# Reading the interface of a minibinder against FliJ

The starting design is a 63-residue minibinder that lays two helices against a helical face of the flagellar protein FliJ from Fervidobacterium thailandense. All structures and binding effects here are computed, and none has been tested by experiment.

Target sequence: MGFRLEKLLSLKIKEEEVIKHALVSIRLKISELEDEIERSEAYRNEIEQELRIGSVPGAQLSFLLYIKKLQERYIEFLKNKLSGLRSQEEKILAQYLEKRAERKSLEKLKERYVQRELLQMDRKERILIDEIALQRFVRRGERMG

Starting design: VDDETRLLAEKLKEQIKEIRKAIRKLLRKDDDDDDDDDDRRKFIKRARKFVKRMIRALFLEEI

A model of the two together, with the target as the first chain:
């Protein structure tokens, strides 16, 4: 009984740990993507500032306008990917919280089982002590007699 | 990945070929000059670095 509960608890701890690693992994990917978006927006702002100054030769102007358009598409791509990763992270977080709750419920079951066993051992000890006291009382009464 | 994001990635991959050509051509034009347009050369090399990051994100999925 207690051995099977320990095996199940050990399994649930491992399942929780696997999901936790997946959560950490996707959060790292989200952070890296956020950093790349920030870098790309900073570079876009630089190009916009160069265009605003207005002293760029015609060949370089065509190049800058093309790079700007490429950056805008790239930033849109990154933001769409980030939205997808955040949706996936929400699902992984829900799975983690579910596994954590399952493990905690099993830990509470283990605690109740241990408490019952301790109370049962105390009851058996009291019955034994009362039986010894009764035997001593009966032997004393037999001698008075 | 949704269809919109996939289409953006495919369009970016097509555009990479063209922009790499343009960068290479602009850098070769500058080899003959004495560095009197150093800011232009630095700016084009920065664009090359940006394109390299984009290639890694689209083809190697490092982000």
């Amino acid at each position: 009984m207690g051995f099977r509960l320990e095996k199940l608890l050990s399994l649930k701890i491992k399942e929780e740990e696997v999901i936790k690693h997946a959560l950490v992994s996707i959060r790292l990917k989200i952070s890296e993507l956020e950093d790349e978006i920030e870098r790309s927006e900073a570079y876009r702002n630089e190009i916009e500032q160069e265009l605003r100054i207005g002293s760029v030769p015609g060949a370089q102007l065509s190049f800058l306008l093309y790079i700007k358009k490429l950056q805008e598409r790239y930033i849109e791509f990154l933001k769409n990917k980030l939205s997808g990763l955040r949706s996936q992270e929400e699902k992984i977080l829900a799975q983690y919280l579910e596994k954590r709750a399952e493990r905690k419920s099993l830990e509470k079951l283990k605690e109740r089982y241990v408490q019952r066993e301790l109370l049962q051992m105390d009851r058996k000890e009291r019955i034994l002590i009362d039986e010894i006291a009764l035997q001593r009382f009966v032997r004393r009464g037999e001698r008075m007699g | 990945v949704d269809d919109e994001t996939r289409l953006l990635a495919e369009k970016l991959k097509e555009q990479i070929k063209e922009i790499r050509k343009a960068i290479r051509k602009l850098l070769r034009k500058d080899d003959d000059d004495d560095d009197d347009d150093d800011d232009r050369r630095k700016f084009i090399k920065r664009a090359r670095k940006f394109v390299k990051r984009m290639i890694r994100a689209l083809f190697l999925e490092e982000i």

The binder's first helix runs from target F77, past R73 and L70, to F63. Its second helix returns alongside, covering target Y43 and Y74 and forming salt bridges with target E46 and E36. Each binder mutant is compared with the baseline, the best design so far.

## L8F

The L8F mutant should bind about as well as the baseline, which stays in place. In the first helix, L8 touches target E76 and F77. Phenylalanine keeps F77 and reaches target R73 and Y74, but binder A9 loses F77, so gains and losses may cancel.

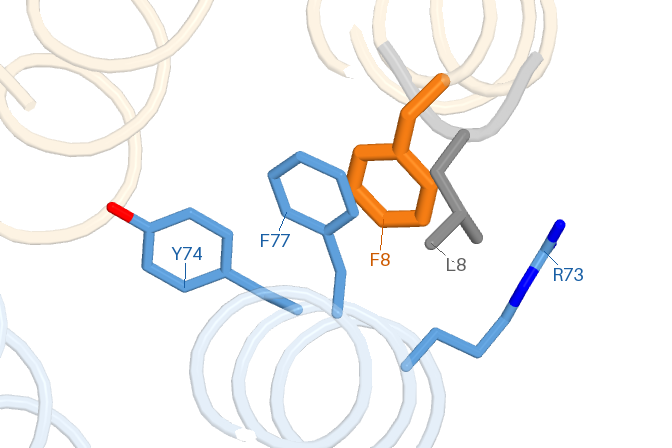
L8F beside target R73, Y74 and F77, with the old side chain gray, the new one orange and target residues blue. Each close-up shows one of several predicted models, with close polar atoms joined by dashes; a bond that most other predictions lack is treated as absent in the text.

## F50W

The likely effect of F50W is little change in predicted binding, so it is not kept. From the second helix, F50 contacts target Y43, L70, Q71 and Y74. The larger tryptophan lies against target R39, S40 and Y43, apparently trading one patch for a comparable one.

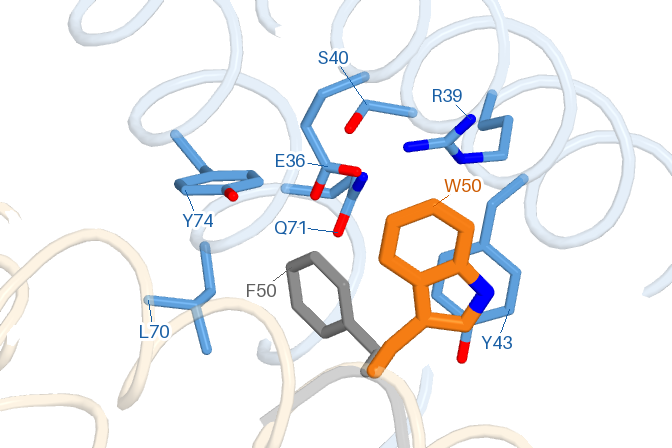
F50W among target R39, S40, Y43, L70, Q71 and Y74.

## Q15L

Q15L brings a large predicted loss of affinity. In the first helix, Q15 rests against target L70 and R73 and hydrogen bonds to R73. Leucine cannot make that bond, but the mutant has no reliably modeled position on the target, leaving the cause open.

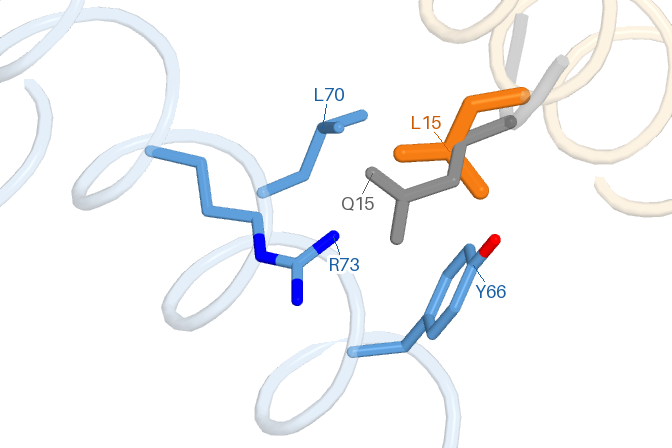
Q15L with target Y66, L70 and R73.

## L8Q

In the L8Q mutant, the modeled interaction is strengthened. Glutamine gives up leucine's packing against target E76, keeps target F77 and adds a hydrogen bond to target N80. An amide plausibly suits this spot, where aromatic and polar surfaces meet. L8Q joins the baseline.

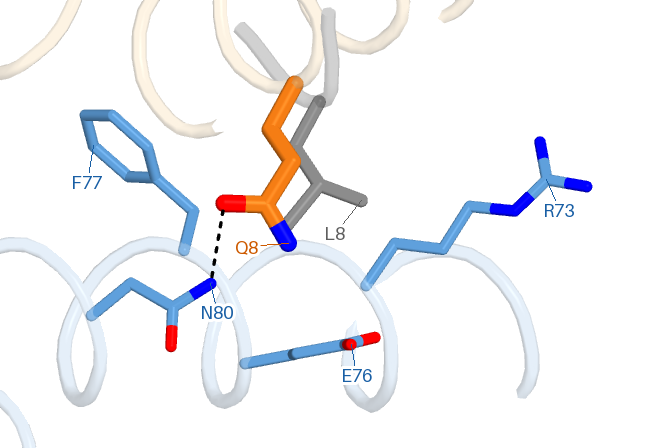
L8Q near target E76, F77 and N80.

## I23A/R53A

Under I23A/R53A, the interface is expected to become much weaker. Binder I23 touches target F63, while R53, in the second helix, forms a salt bridge with target E36. Alanines remove both bulk and charge, but with no dependable pose, neither mutation can be singled out.

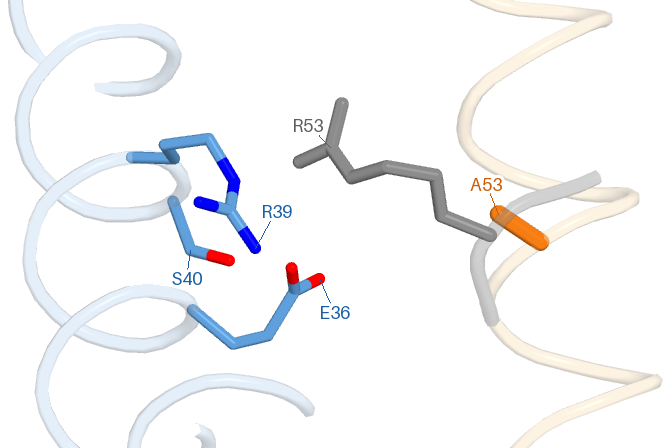
R53A with target E36, R39 and S40.

## A47E/L58M

The binder bearing A47E/L58M is predicted to engage the target far less tightly. In the second helix, A47 sits against target F63 and shares a backbone hydrogen bond with target Y43, while L58 meets target F77. Glutamate may bring bulk and charge into a tight space, though the pose is uncertain and L58M could contribute.

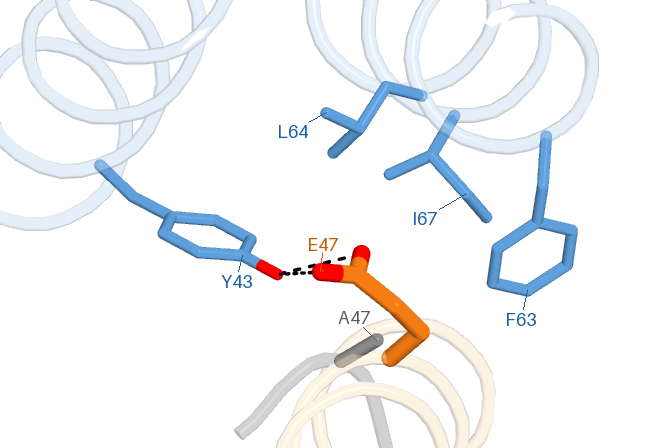
A47E among target Y43, F63, L64 and I67.

## K11R/L58Y

The K11R/L58Y mutant should bind much less tightly than the baseline. Binder K11, in the first helix, only grazes target R73, whereas L58 lies against target F77. Arginine retains a like charge and tyrosine adds bulk, but no trustworthy pose shows whether either matters.

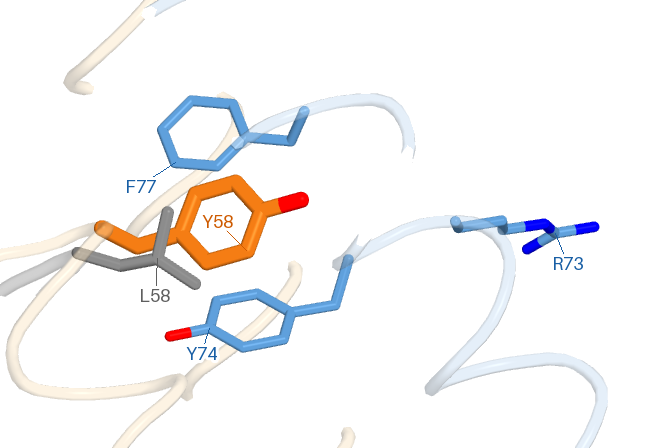
L58Y beside target R73, Y74 and F77.

## Q15H/A47S

The predicted effect of Q15H/A47S is weaker binding. Histidine, like the glutamine it replaces, hydrogen bonds with target Y66 and R73 and touches L70. Serine keeps alanine's partners, target Y43 and F63. With so much preserved, the contacts do not explain the decline.

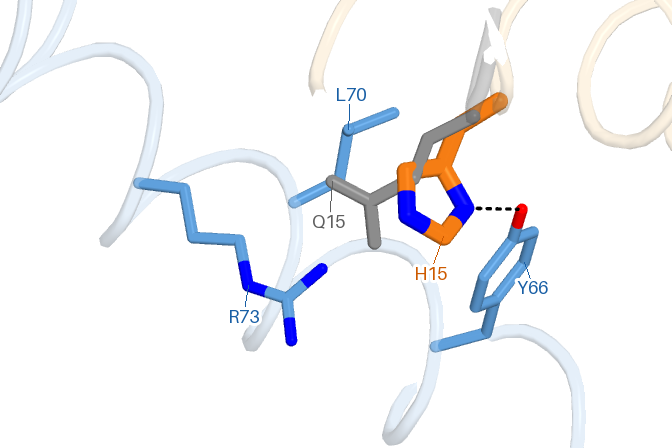
Q15H with target Y66, L70 and R73.

## M54Q

M54Q gives a large drop in predicted affinity. In the second helix, M54 nestles against target L70 and Y74. Glutamine keeps Y74 and hydrogen bonds to target Q71, but loses L70, and binder Q15 loses some contacts too. The new bond apparently cannot replace nonpolar packing in the middle of the interface.

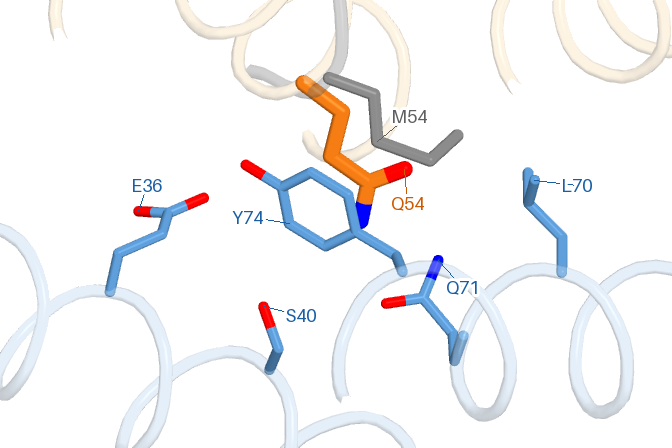
M54Q among target L70, Q71 and Y74.

## L26M

In the L26M mutant, the computed interaction is essentially preserved, and the baseline stands. Both side chains reach target F63 from the first helix, suggesting that either hydrophobic residue serves, although binder R40 loses its contact with target Q60.

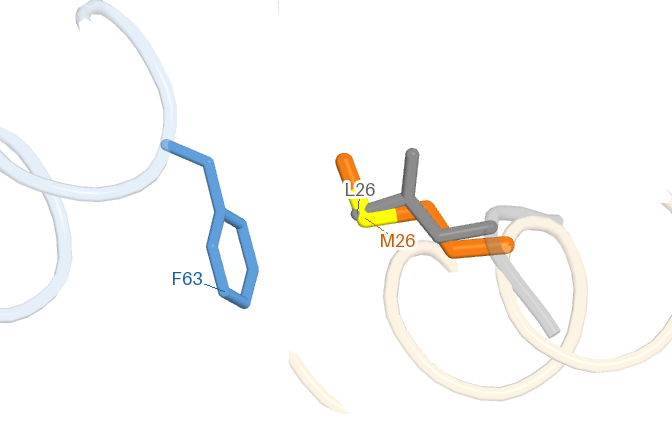
L26M beside target F63.

## R53K/M54R

Under R53K/M54R, the interface is expected to weaken sharply. Lysine retains the charge that R53 offers target E36, while arginine puts a charge where M54 meets target L70 and Y74. That echoes M54Q, but with paired mutations and no reliable pose, the link is an inference.

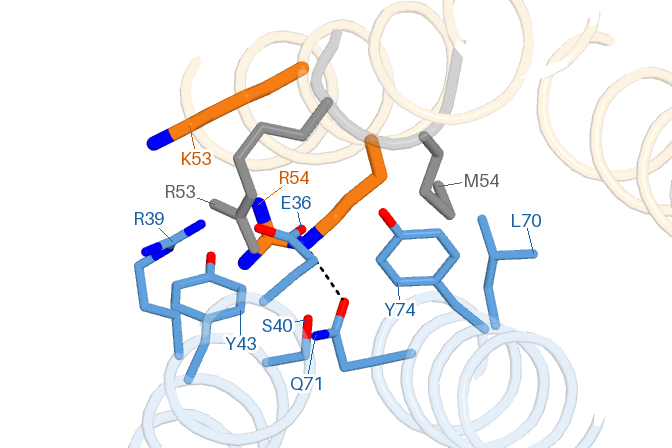
R53K/M54R with target E36, R39, L70 and Y74.

## F50M/I63Q

The binder bearing F50M/I63Q is predicted to hold the target less tightly. Methionine touches target S40 and Y43, giving up the ring's contacts with target L70, Q71 and Y74. At the binder's tail, glutamine loses I63's packing against target L33 and E36 and its backbone hydrogen bond with target K81. Either loss could matter.

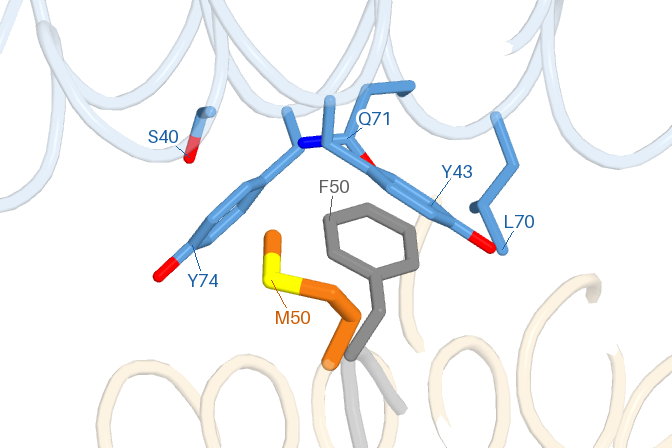
F50M among target S40, Y43, L70, Q71 and Y74.

## E18Y/R53N

The E18Y/R53N mutant should bind far less tightly. In the first helix, tyrosine settles against target Y66, which E18 only brushes. Asparagine, however, makes no lasting target contact, so the salt bridge to target E36 disappears. That is a plausible cause, though it is not isolated.

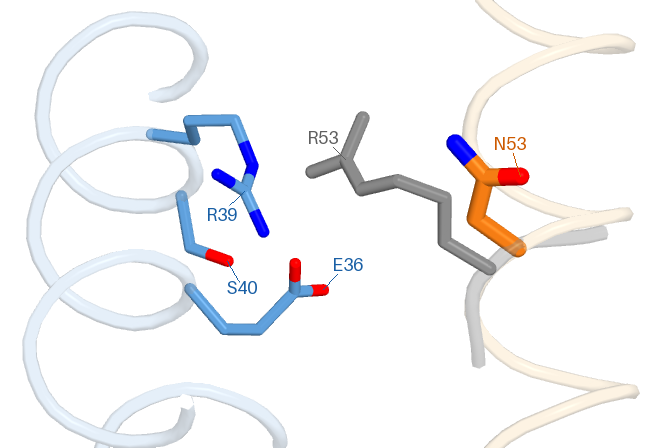
R53N with target E36, R39 and S40.

## E4K/R40Y

E4K/R40Y is expected to leave binding about the same, and it is not carried forward. Early in the first helix, lysine removes a negative charge near target E76 but scarcely reaches target N80. In the second, tyrosine touches target Q60 as arginine does. Both positions seem peripheral.

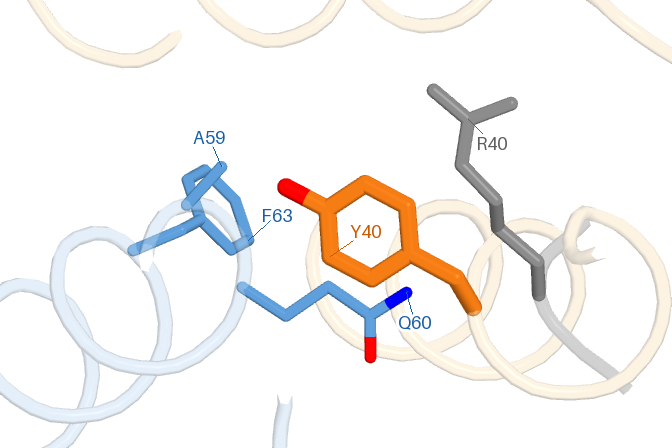
R40Y near target A59, Q60 and F63.

## K11D

K11D leaves predicted affinity roughly level, so the baseline is unchanged. Aspartate turns a glancing contact with target R73 into a salt bridge. Meanwhile binder Q15 lets go of R73 and hydrogen bonds to target Y66, so the arginine may simply be swapping partners.

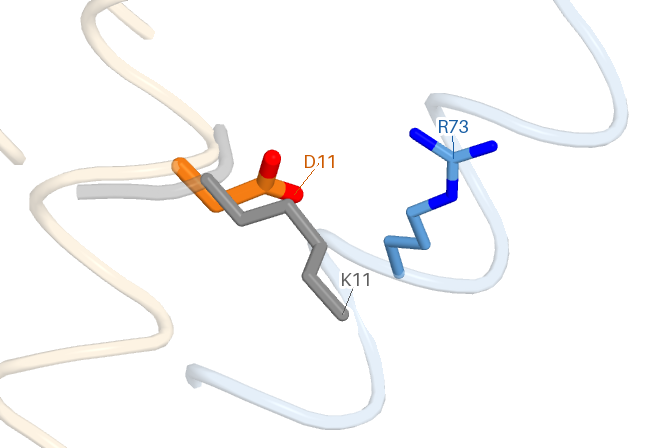
K11D beside target R73.

## Q15N/R46W

In the Q15N/R46W mutant, the modeled interaction is greatly weakened. Asparagine shortens the side chain that reaches target L70 and R73. Tryptophan replaces a second-helix arginine that leans on target Y43 and pairs with target E46. Losing that charge may hurt, but no credible pose separates the effects.

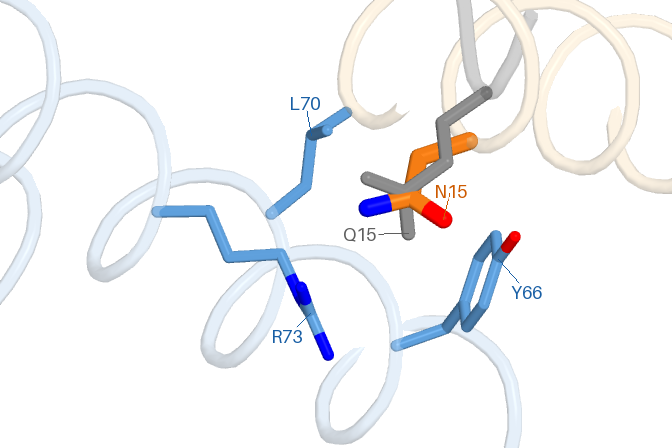
Q15N with target Y66, L70 and R73.

## L12M/L26N

Under L12M/L26N, the interface is expected to become far weaker. In the first helix, methionine keeps L12's contacts with target R73, Y74 and F77, whereas asparagine loses L26's hold on target F63. Lost hydrophobic packing is the likelier explanation and fits the tolerance of L26M, but L12M is not tested alone.

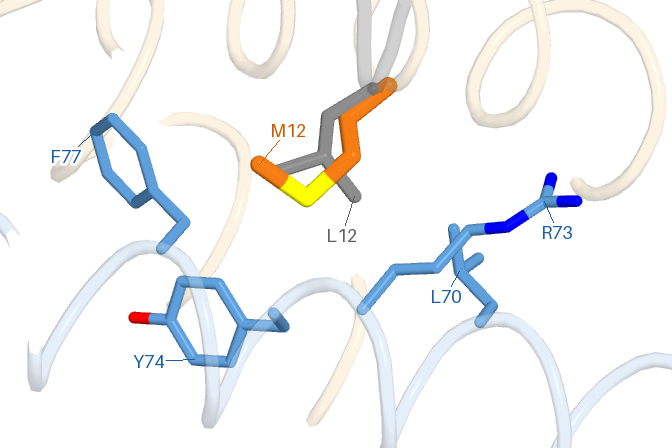
L12M among target R73, Y74 and F77.

## F43M/K52R

The binder bearing F43M/K52R is predicted to engage the target more tightly. In the second helix, methionine keeps F43's contacts with target F63 and L64 and adds target Q60, perhaps because a flexible chain fits better. Binder A22 regains target F63, and binder R46 adds a salt bridge to target E50. Position 52 has no stable target contact before or after, though an indirect contribution remains possible. Both mutations join the baseline.

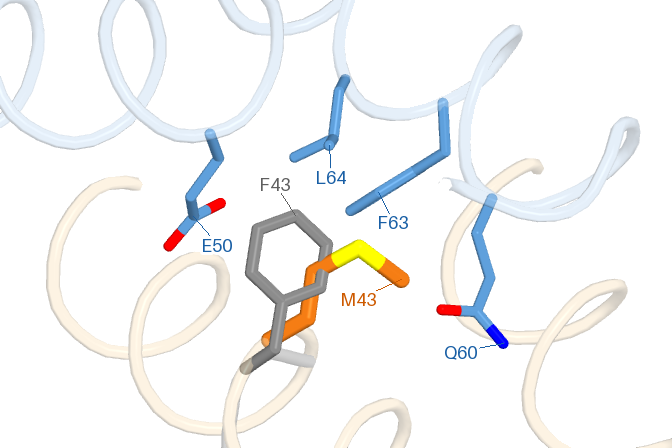
F43M with target E50, Q60, F63 and L64.

## Q15G/I19T

The Q15G/I19T mutant should bind about as well as the baseline, and it is not adopted. Glycine keeps the backbone hydrogen bond with target Y66 but loses target L70 and R73. One turn along, I19 touches target F63, Y66, I67 and L70, while threonine retains only F63. The contacts do not explain why this costs so little.

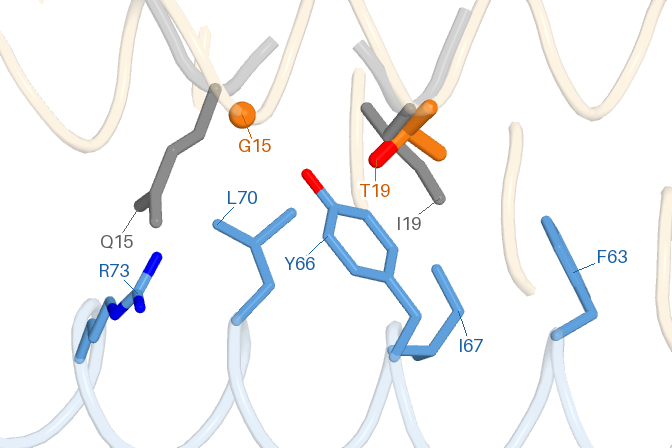
Q15G/I19T among target F63, Y66, I67, L70 and R73.

## The resulting design

The best design overall is L8Q/F43M/K52R, which has a confidently modeled interface and is predicted to bind more tightly than the starting design.

Final sequence: VDDETRLQAEKLKEQIKEIRKAIRKLLRKDDDDDDDDDDRRKMIKRARKFVRRMIRALFLEEI

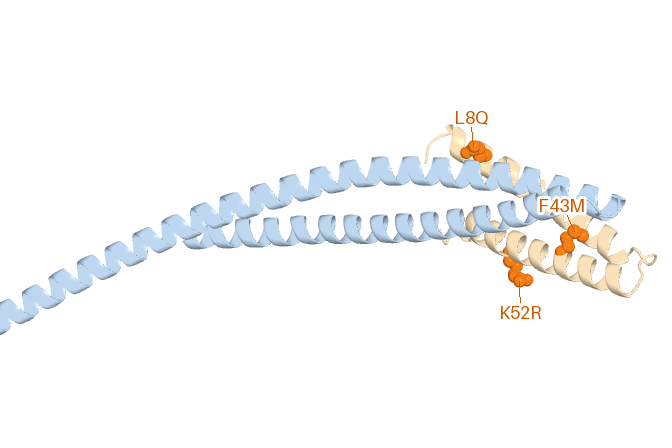
The final complex, with the target pale blue, the binder pale orange and the L8Q/F43M/K52R side chains as orange spheres.

## What FliJ wants from a binder

The predictions favor nonpolar cover over target F63, L70, Y74 and F77. The clearest case is binder M54, where glutamine is very costly. Binder position 26 accepts leucine or methionine, and position 50 accepts phenylalanine or tryptophan. Methionine at 43 is favored together with arginine at 52. Paired mutations also suggest, less firmly, keeping binder L12, I23, L58, I63 and the small A47.

Around that core, the predictions favor binder Q8 reaching target N80, and arginines at binder positions 46 and 53 facing target glutamates. Binder Q15 is safest left alone: leucine fares very poorly, yet glycine is tolerated alongside I19T, so its side-chain contacts are not a simple requirement.

The models argue against polar or charged replacements at binder position 54 and, more tentatively, at 26 and 47, and against giving up the second helix's salt bridges. A new hydrogen bond or salt bridge need not improve predicted binding when it displaces an existing contact.